Substitutions in a minibinder against a Copia-like retrotransposon protein

The starting design is a 93-residue minibinder that rests its second and third helices against a retrotransposon Copia-like N-terminal domain-containing protein from Solanaceae. All structures and binding outcomes here are computed, not measured.

Target sequence, possibly one domain of the protein: MSNLSKLEFVALDVTGKNYLSWVLNAEIHLAAKGFDATITQGNEASSQDKAKTMIFIHHHLDEGLKIEYLTVKDSLELWTDLKERYDHLKATMLPTARYE

Starting design: SKKERRDKFAERLEEFFKKIIDKEIAKFDVETESEREFAEFNKEQLYEVAHYIKEIVKESDESEKELFKKQSKMLKKGLKMAKEEYESFKKSQ

Structure prediction before any mutation:
Amino acid sequence: MSNLSKLEFVALDVTGKNYLSWVLNAEIHLAAKGFDATITQGNEASSQDKAKTMIFIHHHLDEGLKIEYLTVKDSLELWTDLKERYDHLKATMLPTARYE
Amino acid sequence: SKKERRDKFAERLEEFFKKIIDKEIAKFDVETESEREFAEFNKEQLYEVAHYIKEIVKESDESEKELFKKQSKMLKKGLKMAKEEYESFKKSQ
Repeated sequence: MSNLSKLEFVALDVTGKNYLSWVLNAEIHLAAKGFDATITQGNEASSQDKAKTMIFIHHHLDEGLKIEYLTVKDSLELWTDLKERYDHLKATMLPTARYE
Repeated sequence: SKKERRDKFAERLEEFFKKIIDKEIAKFDVETESEREFAEFNKEQLYEVAHYIKEIVKESDESEKELFKKQSKMLKKGLKMAKEEYESFKKSQ
């Protein structure tokens, strides 16, 4: 259990219940890697940095979300699409309200 | 040691941020059990962010001054988002 301090944060749930923590954790990790420009509007980030950001974001998506977003190839586009889907999403405010 | 000093700074920063989170979440206008549960869930999520801030700070080469500035800005962003999500949830009730 000594390594449970977690180098990786929890993947984005398909319901978006953890979007608040997910988006912030993703931003701090990308900034720490020097990739914050790849998710910024009007950026001049390299295609290599964008590709690395895409790999990072996909690594932190639930399996269903990975599949759903396979056709999105730009890091800012993916980031923006996820924000539009989950930011201020009322239906996820009580993520386990449904049993099961 | 230099690593020990950095680790202590990271831990103190996390503790400080958690206290700020507690204080700011407590300001939410909570009237129902559902609102209380939503606010508590936001707090738990921000605690997780504070945890990862600590982990990132432990591995960073930046000065304590720069780290405090950058991570405080991130926390402020998170608190703003949490408040906006709470207000949206409250309006939807």

Along binder helix 2, N42, Q45 and L46 gather around target L20, while Q45 and E48 hydrogen-bond to target S21. Farther on, V49 meets target S21 and L24, Y52 lies against target E8, F9, N25 and H29, and I56 reaches target I28, H29 and A32. From binder helix 3, M74 and M81 add nonpolar contact, and K77 forms a salt bridge with target E27. Each variant is compared with its parent, the best design up to that point.

1. Q45V is predicted to diminish binding greatly. The glutamine touches target L20 and hydrogen-bonds to the side chain and backbone of target S21. The variant has no reliable modelled placement, possibly because valine's side chain cannot make those bonds.

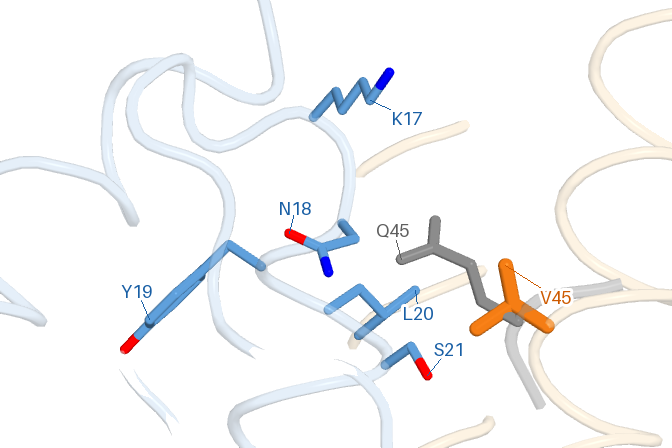
Q45V, with the old side chain in gray, the new one in orange, and target residues including L20 and S21 in blue. Each close-up shows one of several predicted models, with close polar atoms joined by dashes; the text counts only contacts that most of the models share.

2. I56V is predicted to boost binding. The smaller side chain in helix 2 keeps target I28 and trades target H29 and A32 for L4. Binder Y52 leaves target E8, gains target L7 and I28, and hydrogen-bonds to target H29, although Q45 loses its bond to the target S21 side chain. Trimming position 56 may let the tyrosine settle closer to the target helix. This variant becomes the parent.

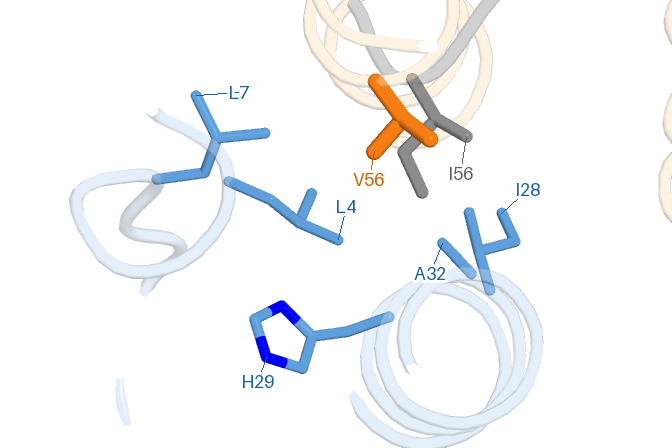
I56V with target L4, L7, I28, H29 and A32.

3. D61V is expected to give a weaker binder. The loop aspartate only grazes target M1, and valine finds no lasting partner. Binder Y52 moves from target L7 and I28 back to E8, suggesting an indirect effect that the loop's own contacts do not explain.

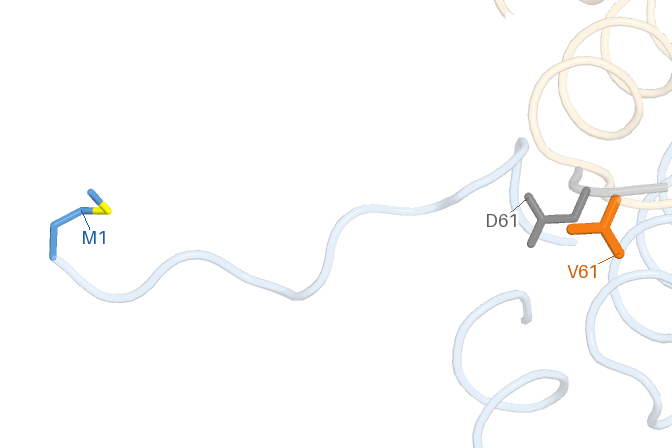
D61V with target M1.

4. Q45V, now on the parent carrying V56, is predicted to bind far more weakly. Here the glutamine contacts target N18, L20 and S21 and hydrogen-bonds to the backbone of the latter two. Valine again leaves the binding arrangement uncertain, so V56 apparently cannot compensate.

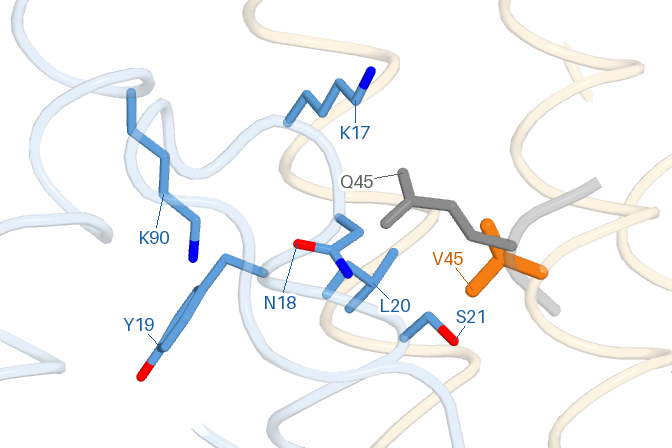
Q45V with target K17 through S21 and K90.

5. V56F is predicted to bind much worse. Phenylalanine keeps target I28 but exchanges target L4 for H29 and A32, while binder Y52 loses target L7 and I28. The pattern resembles that of the original isoleucine, suggesting that bulk here disturbs the neighboring tyrosine.

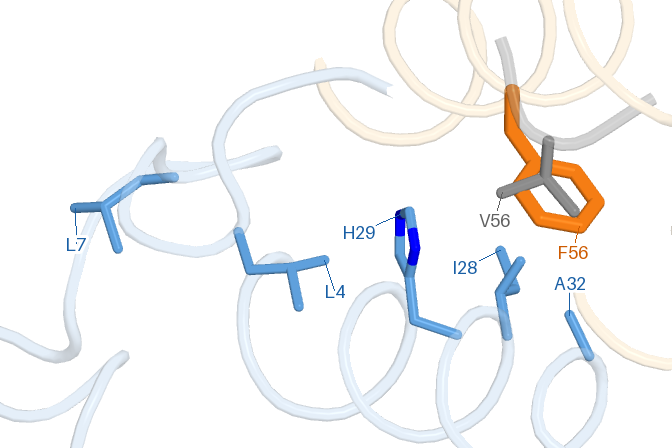
V56F with target L4, I28, H29 and A32.

6. I53K is predicted to diminish binding sharply. Both side chains reach target I28 from helix 2, but lysine brings a charge to a hydrocarbon partner, probably shedding water with little in return. Binder E55 also loses contact with target L7.

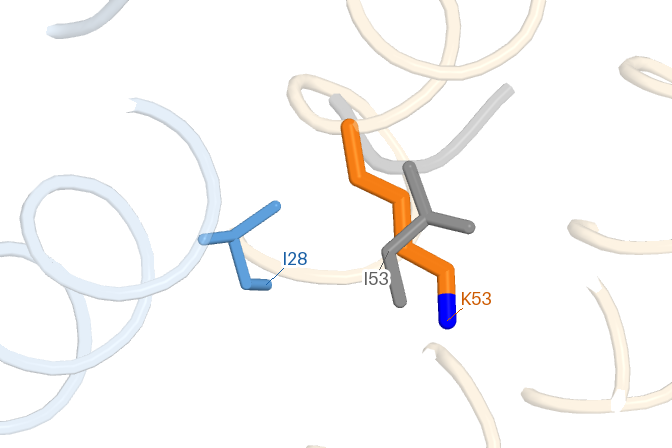
I53K with target I28.

7. E48L is expected to make a far weaker binder. Leucine touches target L7 and S21 but gives up glutamate's hydrogen bond to that serine, and binder V56 loses target L4. Added nonpolar contact seems a poor replacement for the polar pairing.

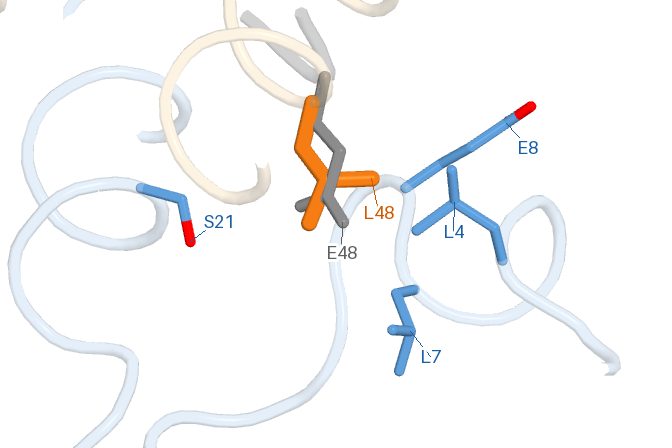
E48L with target L4, L7, E8 and S21.

8. L46Y is predicted to bind much more weakly. Leucine sits against target L20, whereas the tyrosine variant cannot be placed with confidence. A long, rigid aromatic side chain may not fit this part of helix 2.

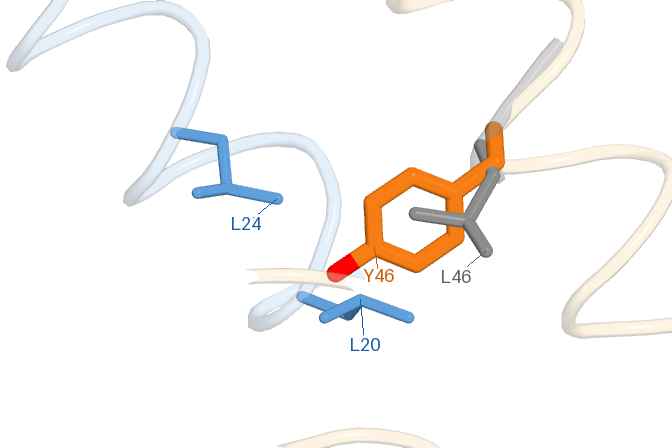
L46Y laid onto the parent's pose, with target L20 and L24.

9. Q45I is predicted to bind far worse. No dependable complex emerges, so the new contacts are unknown. Like valine, isoleucine has no amide to reproduce glutamine's bonds to the backbone of target L20 and S21.

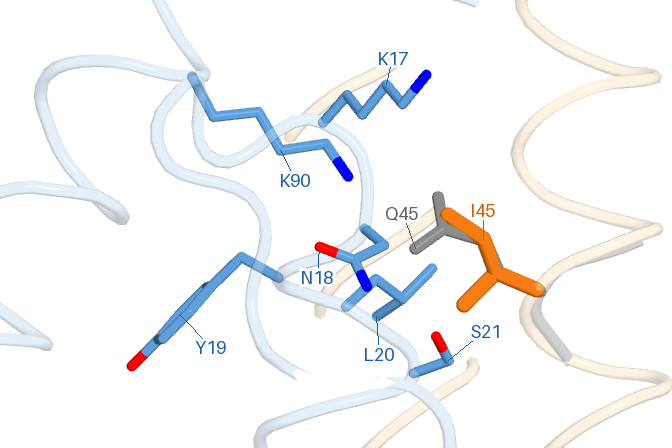
Q45I laid onto the parent's pose, with target N18, L20 and S21.

10. E85W is predicted to diminish binding substantially. This helix 3 glutamate forms a salt bridge with target K90, despite lying near the negative charge of target D87. Tryptophan instead touches target L20 and H88, and binder Y52 loses target L7, I28 and its bond to H29. Both the missing bridge and the altered tyrosine contacts could contribute.

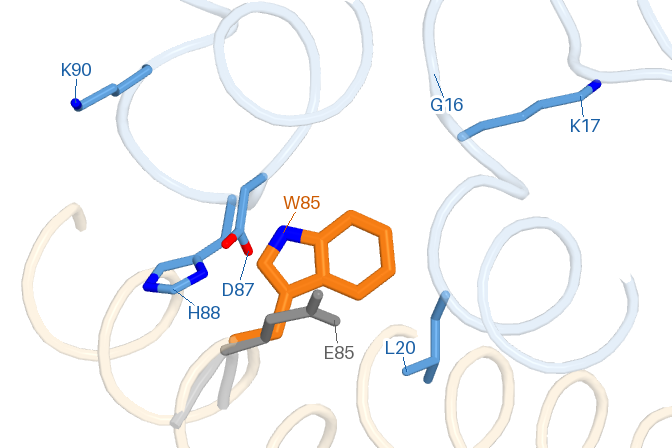
E85W with target L20, D87, H88 and K90.

11. Q45M is expected to yield a much weaker binder. Methionine still reaches target N18, L20 and S21, but without the hydrogen bonds. Binder L46 also loses target L20, and Y52 loses target L7 and I28. Taken with valine and isoleucine, this suggests that position 45 depends on glutamine's amide and that similar length is insufficient.

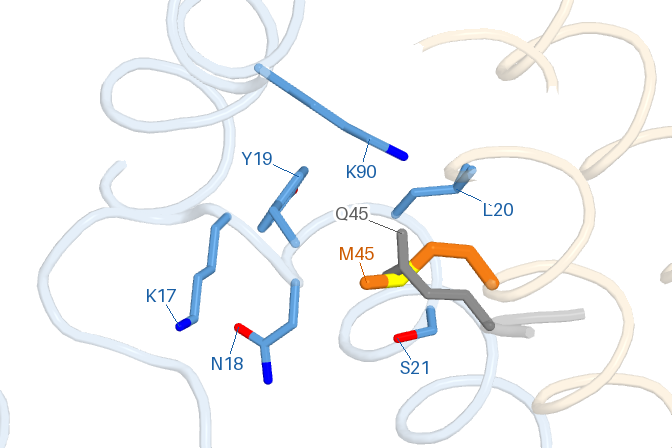
Q45M with target N18, L20 and S21.

12. V49L is predicted to bind far more weakly. Valine contacts target S21 and L24 at the center of the interface, while leucine keeps only L24. The binder shifts, separating L46 from target L20, M74 from target E27 and M81 from target V23. The larger residue probably acts as a wedge.

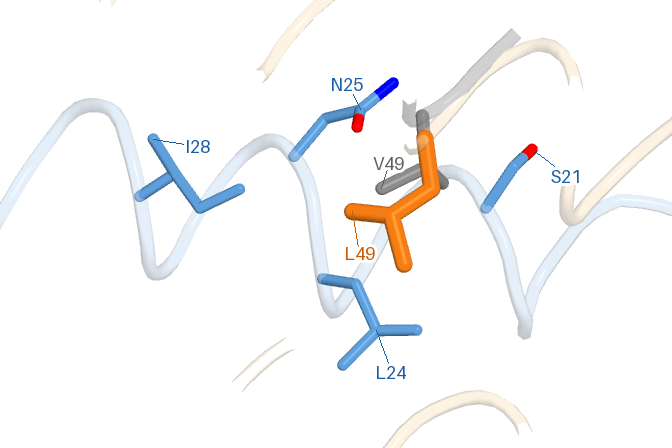
V49L with target S21, L24, N25 and I28.

13. E55L is predicted to bind more tightly. Both residues contact target L7 from helix 2, and the other contacts are unchanged. Leucine likely offers that nonpolar side chain a more suitable surface than charged glutamate does. The parent now carries I56V and E55L.

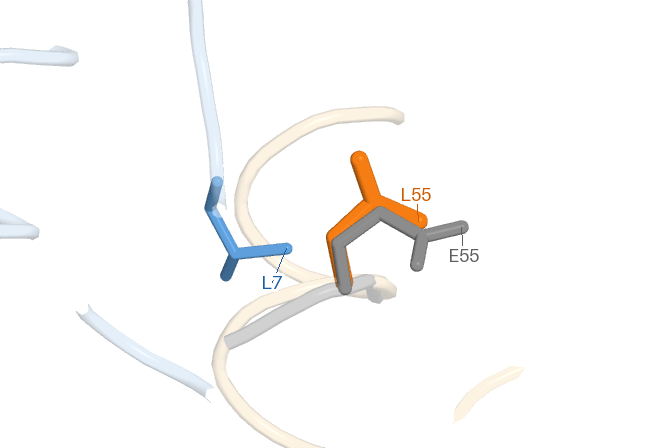
E55L with target L7.

14. S88L leaves predicted binding about the same. Serine in helix 3 has no persistent target partner, whereas leucine reaches target H88 and A91. These peripheral contacts apparently add little, and the substitution is not kept.

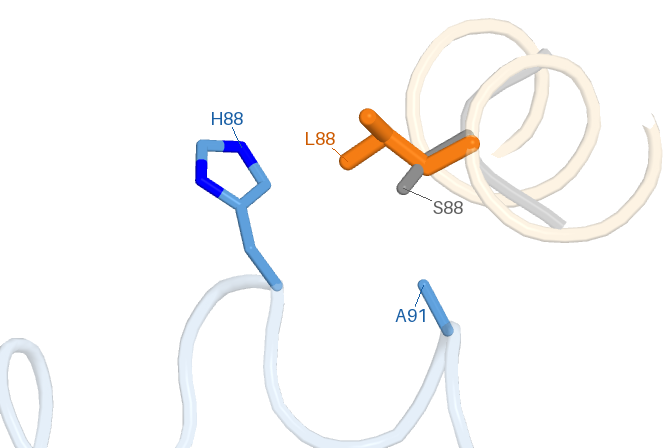
Binder S88L with target H88 and A91.

15. N42G is predicted to bind about as well as the parent. Contact with target L20 fades, while binder F41 gains target L94 and binder E59 gains target L4. These changes may offset one another, or the asparagine may contribute little. The parent keeps N42.

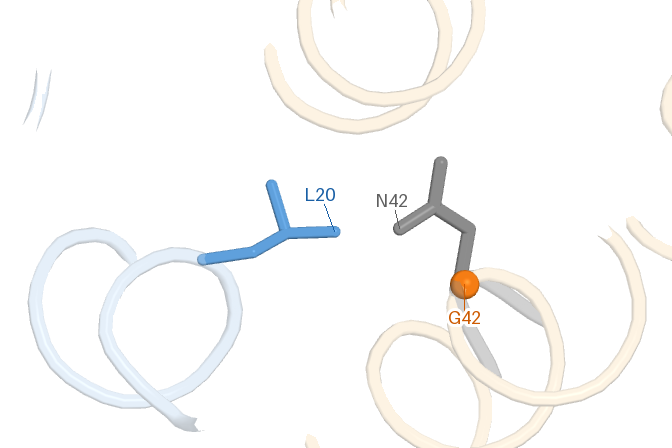
N42G with target L20.

16. V56I is predicted to bind much worse. The restored isoleucine loses target L4 and only brushes target I28, H29 and A32. Binder Y52 loses target I28 and its hydrogen bond to target H29. As with phenylalanine, extra bulk appears to unseat the tyrosine, even with L55 present.

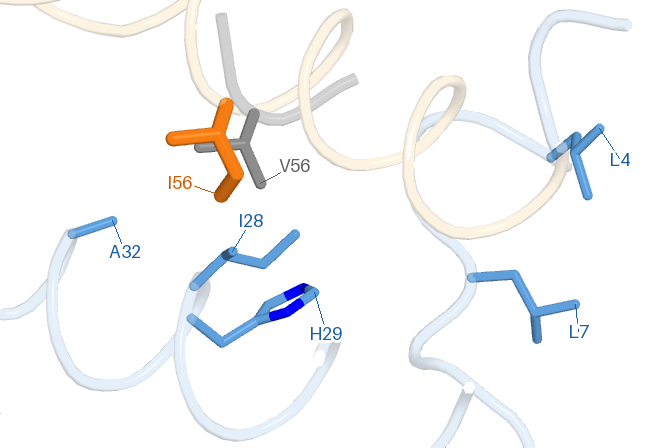
V56I with target L4, I28, H29 and A32.

17. L46I is predicted to diminish binding greatly. Isoleucine still touches target L20, but Q45 loses target N18, V56 loses target L4 and E59 loses target N3. Branching nearer the backbone may alter how helix 2 sits. Together with L46Y, this points to a requirement for leucine's shape.

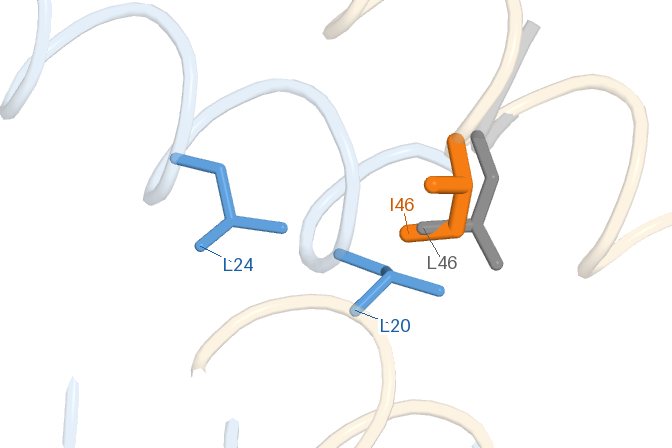
L46I with target L20 and L24.

The best design combines E55L and I56V. It has a confidently modelled interface and is predicted to bind far more tightly than the starting design.

Final sequence: SKKERRDKFAERLEEFFKKIIDKEIAKFDVETESEREFAEFNKEQLYEVAHYIKLVVKESDESEKELFKKQSKMLKKGLKMAKEEYESFKKSQ

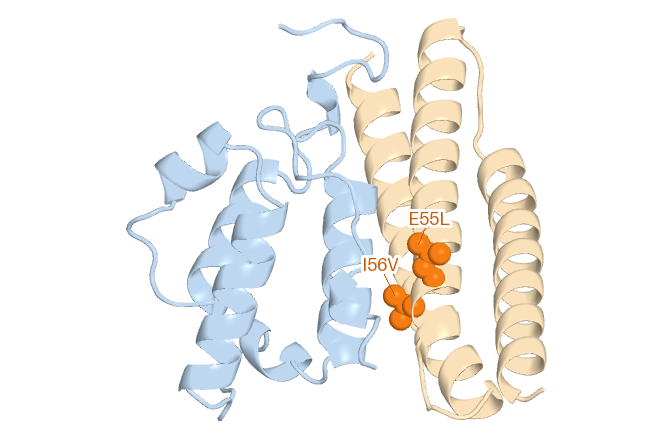
The final complex, with the target in pale blue, the binder in pale orange, and binder L55 and V56 as orange spheres.

The predictions favor a binder helix fitted closely along target L20, S21, L24 and I28. Its polar anchors are Q45, bonding to the target backbone at L20 and S21, and E48, bonding to target S21. Its nonpolar face does best with leucine at 46, valine at 49 and 56, isoleucine at 53, and leucine at 55 against target L7. Binder Y52 is never substituted, but the favored designs place it against target L7 and I28 with a hydrogen bond to target H29. Binder helix 3 supports this face through M74 and M81, also untested, and through salt bridges from K77 to target E27 and from E85 to target K90.

The predictions disfavor nonpolar replacements at binder positions 45, 48 and 85, extra bulk at 49 or 56, a different shape at 46, lysine at 53, and valine in the loop at 61. Glycine at 42 and leucine at 88 are tolerated without benefit. Overall, they favor keeping the polar pairings and matching the target's hydrophobic side chains with nonpolar residues just large enough to fit.